# Reading a nanobody's interface with Cas2

A lone tryptophan sits on a strand at the site considered here, a patch of strands, helices and loops on the bacterial CRISPR-associated endoribonuclease Cas2. Our binder is a nanobody of 120 residues, with binding loops CDR1, CDR2 and CDR3.

Target sequence: MPRSEHAFSGYKVVWLFAMFDLPVDDRAAKRNYVRFRNLLLDNGFSQMQYSVYARCCDSEQTADAHRDKIVRKLPRDGHVRLLMVTDRQFGKMEVYHGKTRAAPEPQPQQLQLF

Starting nanobody: QVQLQESGGGLVQAGGSLRLSCAASGSLKNFFEMGWYRQAPGKQRELLASINGVGQRNYADSVKDRFTISRDNAKNTVYLQINSLKPEDTAVYYCNSKTMLGPDDEEEYWGQGTQVTVSS

A model of the two together, with the target as the first chain:
Amino acid sequence: MPRSEHAFSGYKVVWLFAMFDLPVDDRAAKRNYVRFRNLLLDNGFSQMQYSVYARCCDSEQTADAHRDKIVRKLPRDGHVRLLMVTDRQFGKMEVYHGKTRAAPEPQPQQLQLF
Amino acid sequence: QVQLQESGGGLVQAGGSLRLSCAASGSLKNFFEMGWYRQAPGKQRELLASINGVGQRNYADSVKDRFTISRDNAKNTVYLQINSLKPEDTAVYYCNSKTMLGPDDEEEYWGQGTQVTVSS
């Protein structure tokens, strides 16, 4: 339950964020990227946006357990940032789409070679 | 490959309501955002509402008091409840999803659209 007005006052819900910047410049790097992303998904994280994932945890103890699993399998290169916030802090997160756009992506389209 | 199918459009009188549905084929566990857009003739397609993988919702200012996006993960379906409809809401409504399967595998999928026509 990501945000709740329930009277379950004994629960301390937290969100564990995993934010990463991993190399993708060769085949091995891309495999490592996919492996790490799949590790997050398999451990109950959901993607919020590009390279930002979060998991709703029913306690700090649960979040710490998942943090430990991730730390044991970190990719060899790049950067991974782990952050725990309370559900209250998560609910205060502001989301902006800039000005409303007809197109979903503001970046210039880069022609991809396939 | 994800296919999106919208439904729930139609003709409705001003002040009425509709619930639009967007059913996705295949597994959507890997996508990070679903959205609803609309396009009236001669106008640019505009984002109305979006919902991401953690359930955060966002709305265009023009519709935030009248439209509600929701998601049923068990049915792989996203909904748009559209209330207090006005003739200016007449448009083709599109469902969109964005997925990231790998670093070079960002894909965007669109449905075929469902017509909403609001008579005065």
């Amino acid at each position: 339950m990501p945000r709740s007005e329930h009277a379950f006052s004994g629960y301390k819900v937290v969100w564990l964020f995993a934010m990463f910047d991993l190399p993708v410049d060769d085949r091995a790097a891309k495999r490592n990227y996919v492996r790490f992303r799949n590790l997050l998904l398999d451990n109950g994280f959901s993607q919020m946006q590009y390279s930002v994932y979060a998991r709703c945890c029913d306690s700090e103890q649960t979040a710490d357990a998942h943090r430990d699993k991730i730390v044991r399998k970190l990719p060899r290169d790049g950067h991974v940032r782990l952050l725990m916030v309370t559900d209250r802090q998560f609910g205060k997160m502001e989301v902006y789409h800039g000005k409303t756009r007809a197109a979903p992506e503001p970046q210039p389209q880069q022609l991809q070679l396939f | 490959q994800v296919q999106l199918q919208e439904s729930g459009g139609g003709l409705v009188q001003a002040g009425g309501s509709l619930r639009l549905s967007c059913a996705a084929s295949g597994s959507l566990k890997n996508f990070f955002e679903m959205g609803w857009y609309r396009q009236a003739p001669g106008k640019q397609r505009e984002l109305l509402a979006s919902i991401n993988g953690v359930g955060q919702r966002n709305y265009a200012d023009s519709v935030k008091d009248r439209f509600t996006i929701s998601r049923d993960n068990a049915k792989n379906t996203v909904y748009l409840q559209i209330n207090s409809l006005k003739p200016e809401d007449t448009a083709v409504y599109y469902c969109n999803s964005k997925t990231m399967l790998g670093p070079d595998d960002e894909e965007e999928y669109w449905g075929q659209g469902t017509q909403v026509t609001v008579s005065s």

Numbering runs sequentially along each chain and follows no antibody scheme. All structures and binding changes here are computed predictions, not measurements. Each round makes one or two swaps in the template, the best design so far.

## CDR3 and CDR2 in the starting design

Problem 1. The starting nanobody has no reliable placement on Cas2, so the partners of its CDR3 residue Met100 are unknown. Would M100L help or hurt the interaction?

Solution. Hurt, by prediction, and the template stays. With branched leucine replacing flexible methionine, the binder still cannot be placed, so no contacts explain the loss.

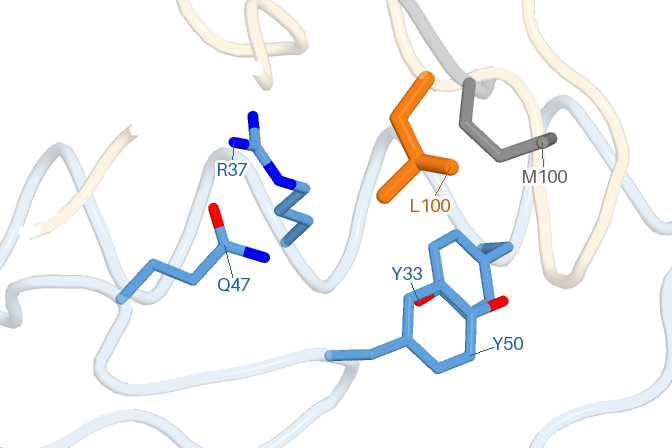
M100L near target Tyr33, Arg37, Gln47 and Tyr50, with the old binder laid onto the new pose, the old side chain gray, the new one orange and target residues blue. Throughout, dashed lines are the polar contacts of just the one model drawn; the text counts only contacts that most of the models share.

Problem 2. The binder's Val54, in CDR2, also has no assignable partners. Relative to the template, is the V54I variant a tighter or a looser binder?

Solution. Looser, as modelled, so valine remains. Isoleucine adds just one carbon, but with both poses uncertain we cannot say what that carbon meets.

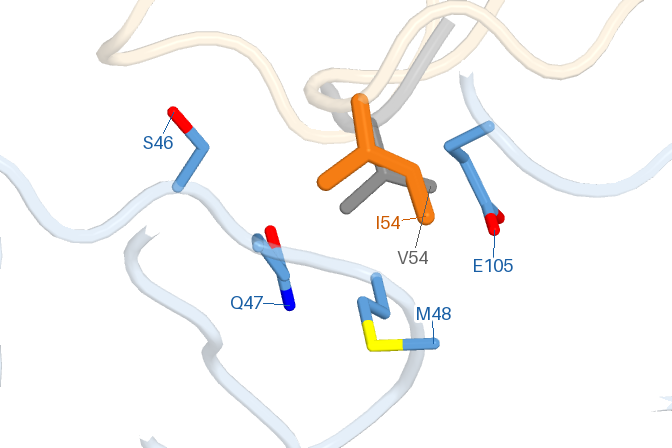
V54I near target Ser46, Gln47 and Met48, with the old binder laid onto the new pose.

Problem 3. Still without a dependable pose, consider Asn58 in CDR2 and Gly102 in CDR3. Is this binder improved by N58S together with G102Y?

Solution. It appears so: predicted binding improves, and both swaps enter the template. A credible pose emerges, with binder Tyr102 lying against Lys30, Tyr33 and Val34 on a target helix, while binder Ser58 only grazes target His97. An aromatic ring covering helical surface is a plausible source of the gain, though this round cannot separate the two swaps.

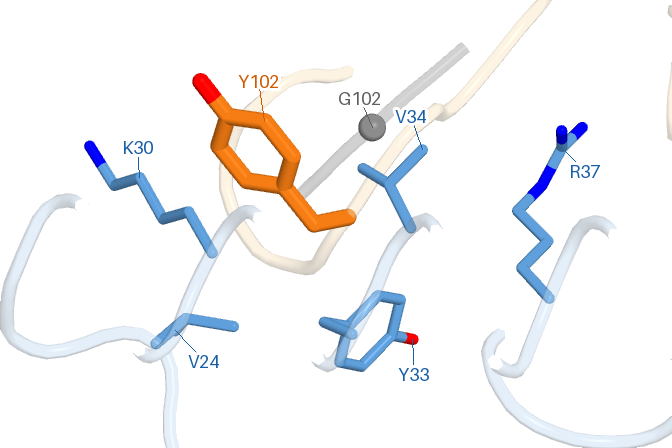
G102Y with target Val24, Lys30, Tyr33, Val34 and Arg37.

## The target's strands and neighboring helix

Problem 4. Binder Val54 now nestles among the target's Trp15, Ser46, Met48 and Phe90, while Tyr102 covers target Lys30, Tyr33 and Val34. Can you tell me whether V54S with Y102D binds more tightly or more loosely than the template?

Solution. Far more loosely, the prediction says, and neither swap is kept. The pose is no longer trustworthy. Both swaps trade packing surface for a small polar group, so either or both could be responsible.

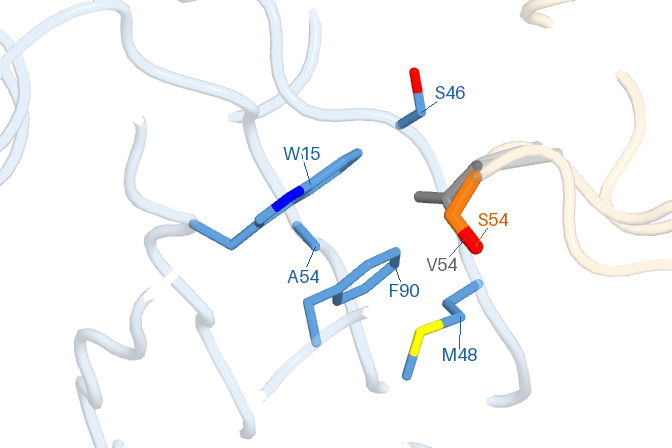
V54S laid onto the earlier pose, among target Trp15, Ser46, Met48, Ala54 and Phe90.

Problem 5. Pro103 in CDR3 rests against the target's Tyr33 and Tyr50. Is P103F a gain-of-affinity swap?

Solution. No, it reduces predicted affinity, and proline stays. The variant has no dependable placement. Proline stacks well on aromatic rings and restrains the backbone, so the larger phenylalanine may both crowd the site and loosen the loop.

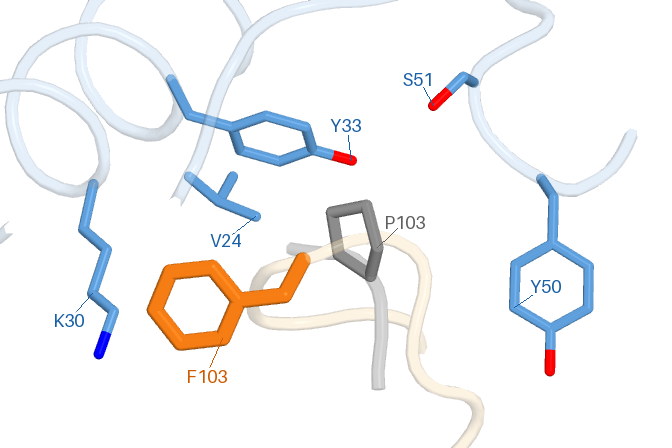
P103F with target Val24, Lys30, Tyr33, Tyr50 and Ser51.

Problem 6. Gly53 in CDR2 forms a backbone-to-backbone hydrogen bond with target Gln47, whereas Glu108 in CDR3 has no lasting partner on Cas2. Would G53S with E108M help or hurt?

Solution. Hurt, by a large computed margin, and the pair is dropped. The pose becomes uncertain. A side chain at position 53 might obstruct the close approach to the target strand, but an effect of replacing the glutamate cannot be excluded.

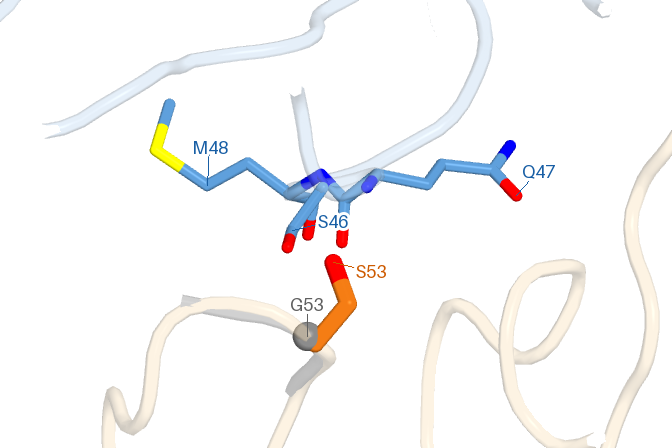
G53S laid onto the earlier pose, beside target Ser46, Gln47 and Met48.

Problem 7. V54I returns, this time in a template whose Val54 contacts target Trp15, Ser46, Met48 and Phe90. Is the variant a tighter or a looser binder?

Solution. Looser again in the prediction, so the template holds. The binder loses its well-defined position. Since isoleucine is hydrophobic and branched like valine, the likely trouble is its extra bulk.

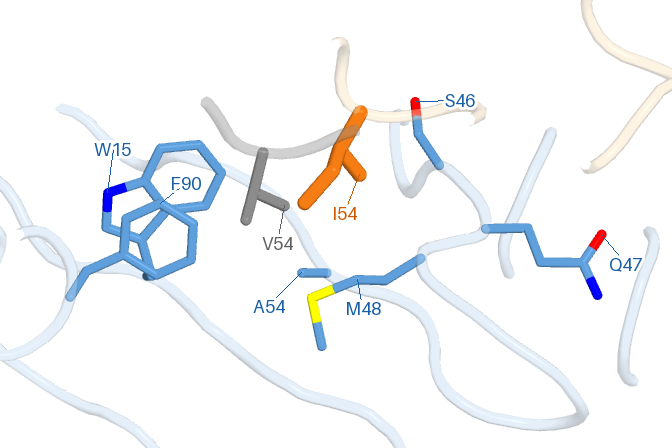
V54I with target Trp15, Ser46, Gln47, Met48, Ala54 and Phe90.

Problem 8. Now shrink that same valine, where it meets target Trp15, Ser46, Met48 and Phe90. Is this binder improved by V54A?

Solution. It appears not; modelled binding worsens greatly, and valine is retained. No convincing pose remains. Alanine probably leaves the hydrophobic hollow underfilled, which, taken with the isoleucine result, suggests a narrow tolerance for size.

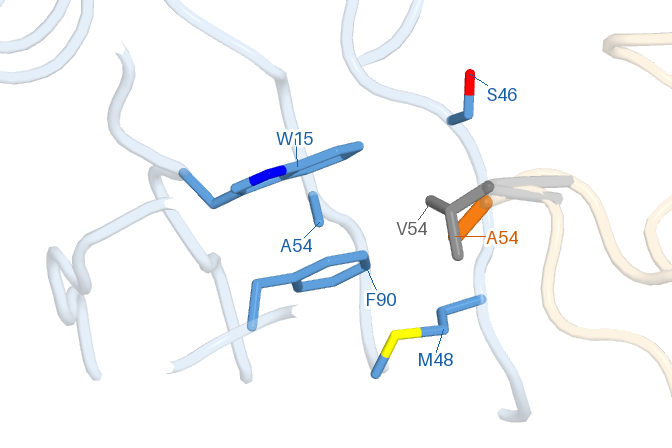
V54A laid onto the earlier pose, among the target's Trp15, Ser46, Met48, Ala54 and Phe90.

## Along the helix

Problem 9. Lys29 in CDR1 just brushes target Leu41. Would you say that the K29R variant binds more tightly or more loosely than the template?

Solution. More tightly, as computed, and it becomes the template. Arg29 lies against target Leu41 and forms a salt bridge with target Asp42. The charge is unchanged, so the gain probably comes from arginine's longer reach and its broad guanidinium group, which pairs well with a carboxylate.

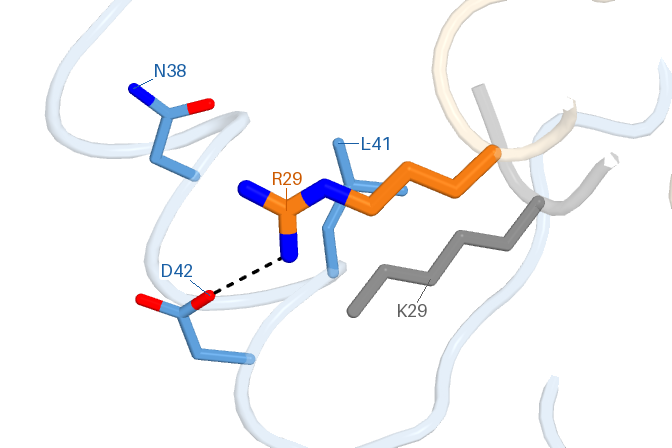
K29R with target Asn38, Leu41 and Asp42.

Problem 10. Leu101 in CDR3 leans on the target's Val34 and Arg37. Is L101P a gain-of-affinity swap?

Solution. No, expected affinity falls, and leucine stays. The pose moves, leaving Pro101 only a glancing contact with target Tyr33, although binder Val54 picks up target Ala54. Proline has less reach and no backbone NH, so it may both give up packing and bend the loop unfavorably.

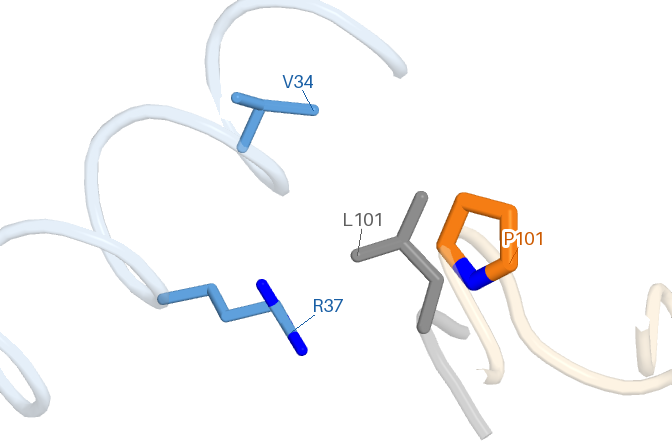
L101P with target Val34 and Arg37.

Problem 11. Binder Tyr102 now spans target Val24, Lys30, Tyr33 and Val34. Would Y102D alone help or hurt the interaction?

Solution. Hurt, according to the prediction, and tyrosine is kept. In a shifted pose, Asp102 merely skims target Val34 and Arg37, and binder Leu101 loses its packing against Val34. Binder Asp104 gains a salt bridge to target Lys30, which apparently cannot make up for the lost aromatic surface.

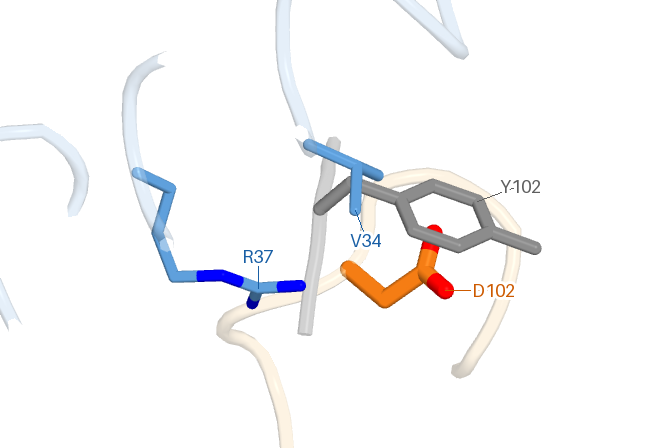
Y102D near target Val34 and Arg37, with the old binder laid onto the new pose.

## Around target Phe90 and His97

Problem 12. Gln56 in CDR2 lies against target Phe90. Relative to the template, is the Q56K variant a tighter or a looser binder?

Solution. Much looser, by prediction, so glutamine remains. The variant cannot be placed with confidence. A neutral amide may sit comfortably on this largely nonpolar patch, where partly burying a lysine's charge would be costly.

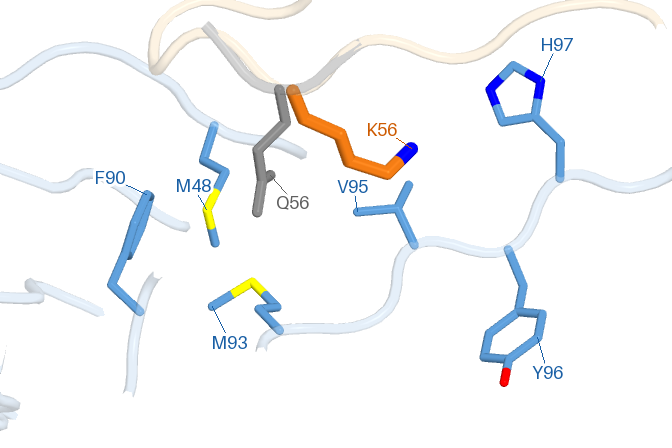
Q56K laid onto the earlier pose, near target Met48, Phe90, Met93 and His97.

Problem 13. The binder's Ser50, in CDR2, makes only faint contact with target His97. Is this binder improved by S50D?

Solution. It appears not; predicted binding hardly changes, and the template keeps serine. The pose adjusts, but Asp50 meets His97 just as lightly. The position seems too loosely engaged for the new charge to matter.

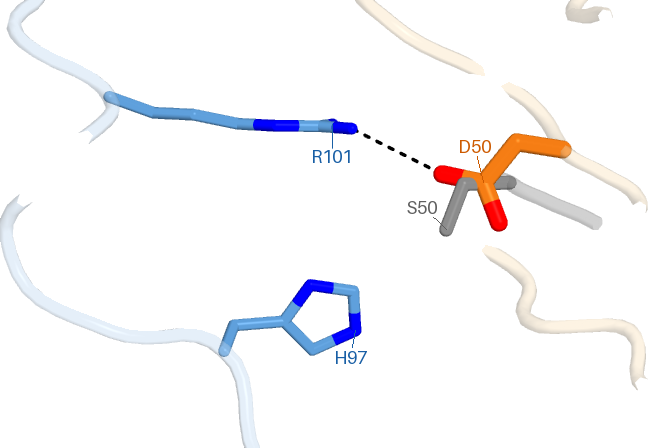
S50D with target His97 and Arg101.

## CDR3 and CDR1 around the target's tyrosines

Problem 14. Return to binder Leu101, resting on target Val34 and Arg37. Could you tell me whether L101I binds more tightly or more loosely than the template?

Solution. Neither; it is expected to bind about as well, and the swap is not carried forward. Ile101 still meets target Arg37, though no longer Val34, and makes a backbone hydrogen bond to target Tyr33. Binder Met100 gains another to target Gln47. The new bonds may roughly offset the lost packing.

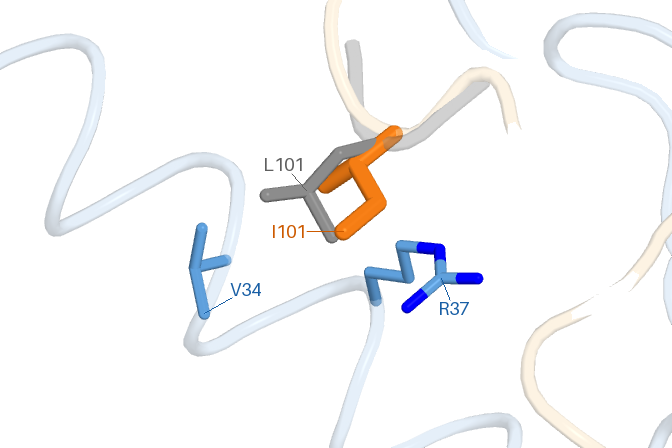
L101I with target Val34 and Arg37.

Problem 15. In the template, Asp104 of CDR3 has no persistent contact with Cas2. Is D104G a gain-of-affinity swap?

Solution. Yes, computed affinity improves, and Gly104 joins the template. It has no steady partner either, but the pose shifts and binder Glu106 comes to rest on target Tyr50. The effect is presumably indirect: glycine may let the loop turn more easily, or relieve repulsion within a run of acidic residues.

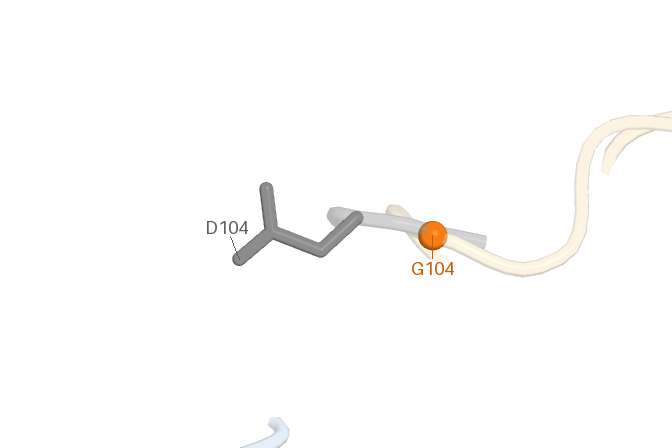
D104G, with no target residue close enough to be drawn.

Problem 16. Phe32 in CDR1 sits against target Gln47 and Tyr50. Would F32Y help or hurt the interaction?

Solution. Help, as modelled, and the template takes the swap. Tyr32 keeps both partners, while the binder resettles and its Gly53 backbone gains a hydrogen bond to target Ser46. The added hydroxyl has no evident bond of its own to Cas2, so the benefit may lie in the altered seating.

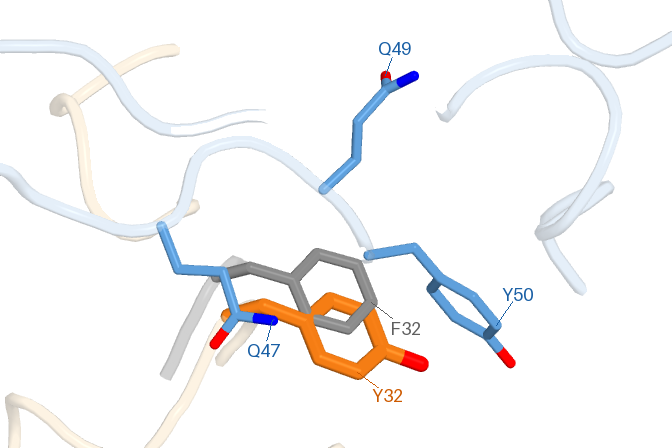
F32Y with target Gln47, Gln49 and Tyr50.

Problem 17. Binder Leu101 now only brushes target Tyr33, Val34 and Arg37, and Asp105, also in CDR3, has no stable target contact. Is the variant with L101P and D105Y a tighter or a looser binder?

Solution. Far looser in the prediction, and both swaps are discarded. Pro101 keeps the same light contacts and Tyr105 finds no regular partner, but the pose moves and binder Pro103 loses its packing against target Val24. A reshaped CDR3 is a plausible cause, to which either swap could contribute.

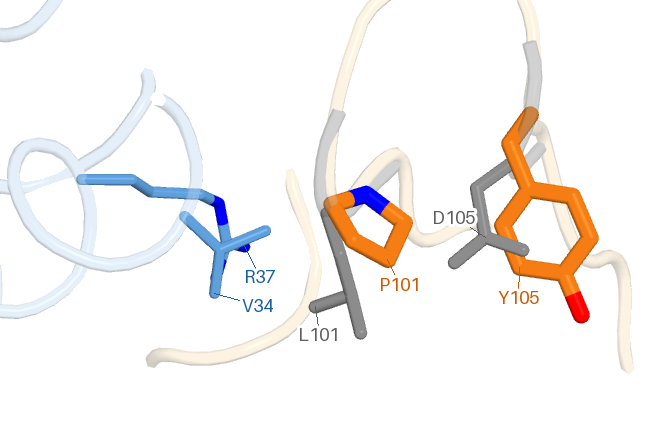
L101P and D105Y with target Val34 and Arg37.

Problem 18. Start again from that template, with its Leu101 lightly touching target Tyr33, Val34 and Arg37. Is the binder improved by L101P alone?

Solution. It appears not; predicted binding worsens sharply, and leucine stays. Pro101 grazes target Tyr33 and Arg37 in a displaced pose. Binder Tyr102 trades target Tyr33 for Val34, and binder Gln56 gains target Met48, but the bond from Gly53 to target Ser46 disappears. Proline thus suffices for a large loss, probably because its constrained backbone changes how the other residues meet Cas2.

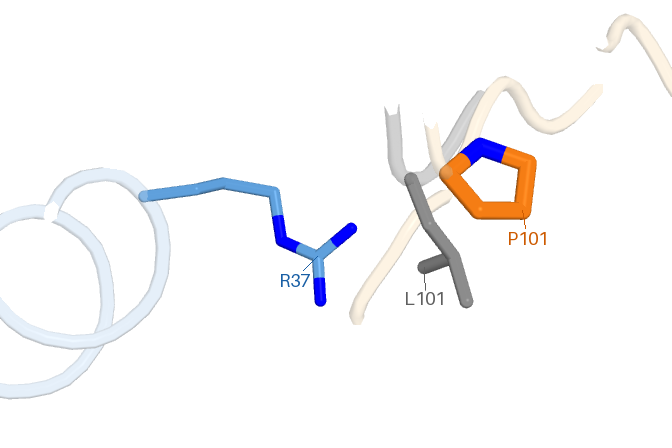
L101P with target Arg37.

## The whole interface

The best design carries K29R, F32Y, N58S, G102Y and D104G. It is predicted to bind far better than the start, with a confidently modelled interface.

Final nanobody: QVQLQESGGGLVQAGGSLRLSCAASGSLRNFYEMGWYRQAPGKQRELLASINGVGQRSYADSVKDRFTISRDNAKNTVYLQINSLKPEDTAVYYCNSKTMLYPGDEEEYWGQGTQVTVSS

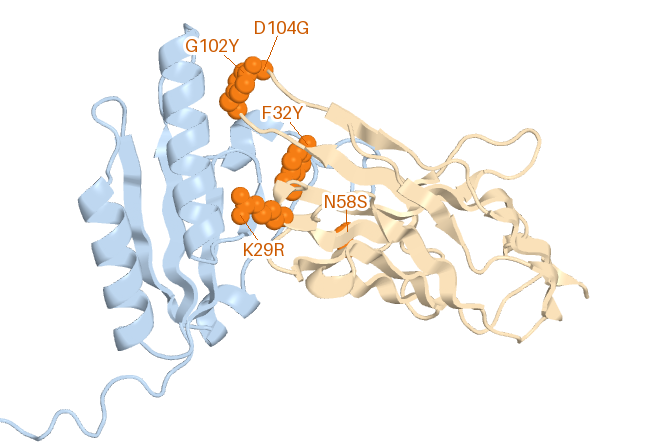
The whole final complex, with Cas2 pale blue, the binder pale orange and the side chains that differ from the start as orange spheres.

What does Cas2 want from a binder? At the target's strands, the predictions favor a closely fitted CDR2. Binder Gly53 hydrogen-bonds through its backbone to target Ser46 and Gln47, and binder Asn52 bonds to the backbone of target Met48. Valine suits position 54, against target Trp15, Met48 and Phe90, with a neutral glutamine at 56 also meeting Phe90.

Along the helix and nearby loops, they favor arginine at binder position 29 for target Leu41 and Asp42, an aromatic tyrosine at 102 for target Lys30 and Tyr33, and a compact proline at 103 for target Val24 and Tyr33. Binder Asn30, never varied, hydrogen-bonds to target Arg37. Tyrosine at 32 and methionine at 100 both engage target Gln47 and Tyr50. Leucine or isoleucine at 101 and glycine at 104 appear to suit the shape of CDR3.

The predictions disfavor alanine or isoleucine at 54, lysine at 56, proline at 101, aspartate at 102 and phenylalanine at 103. They also counsel care with CDR3 residues that make little contact themselves, since a swap there can move the whole pose.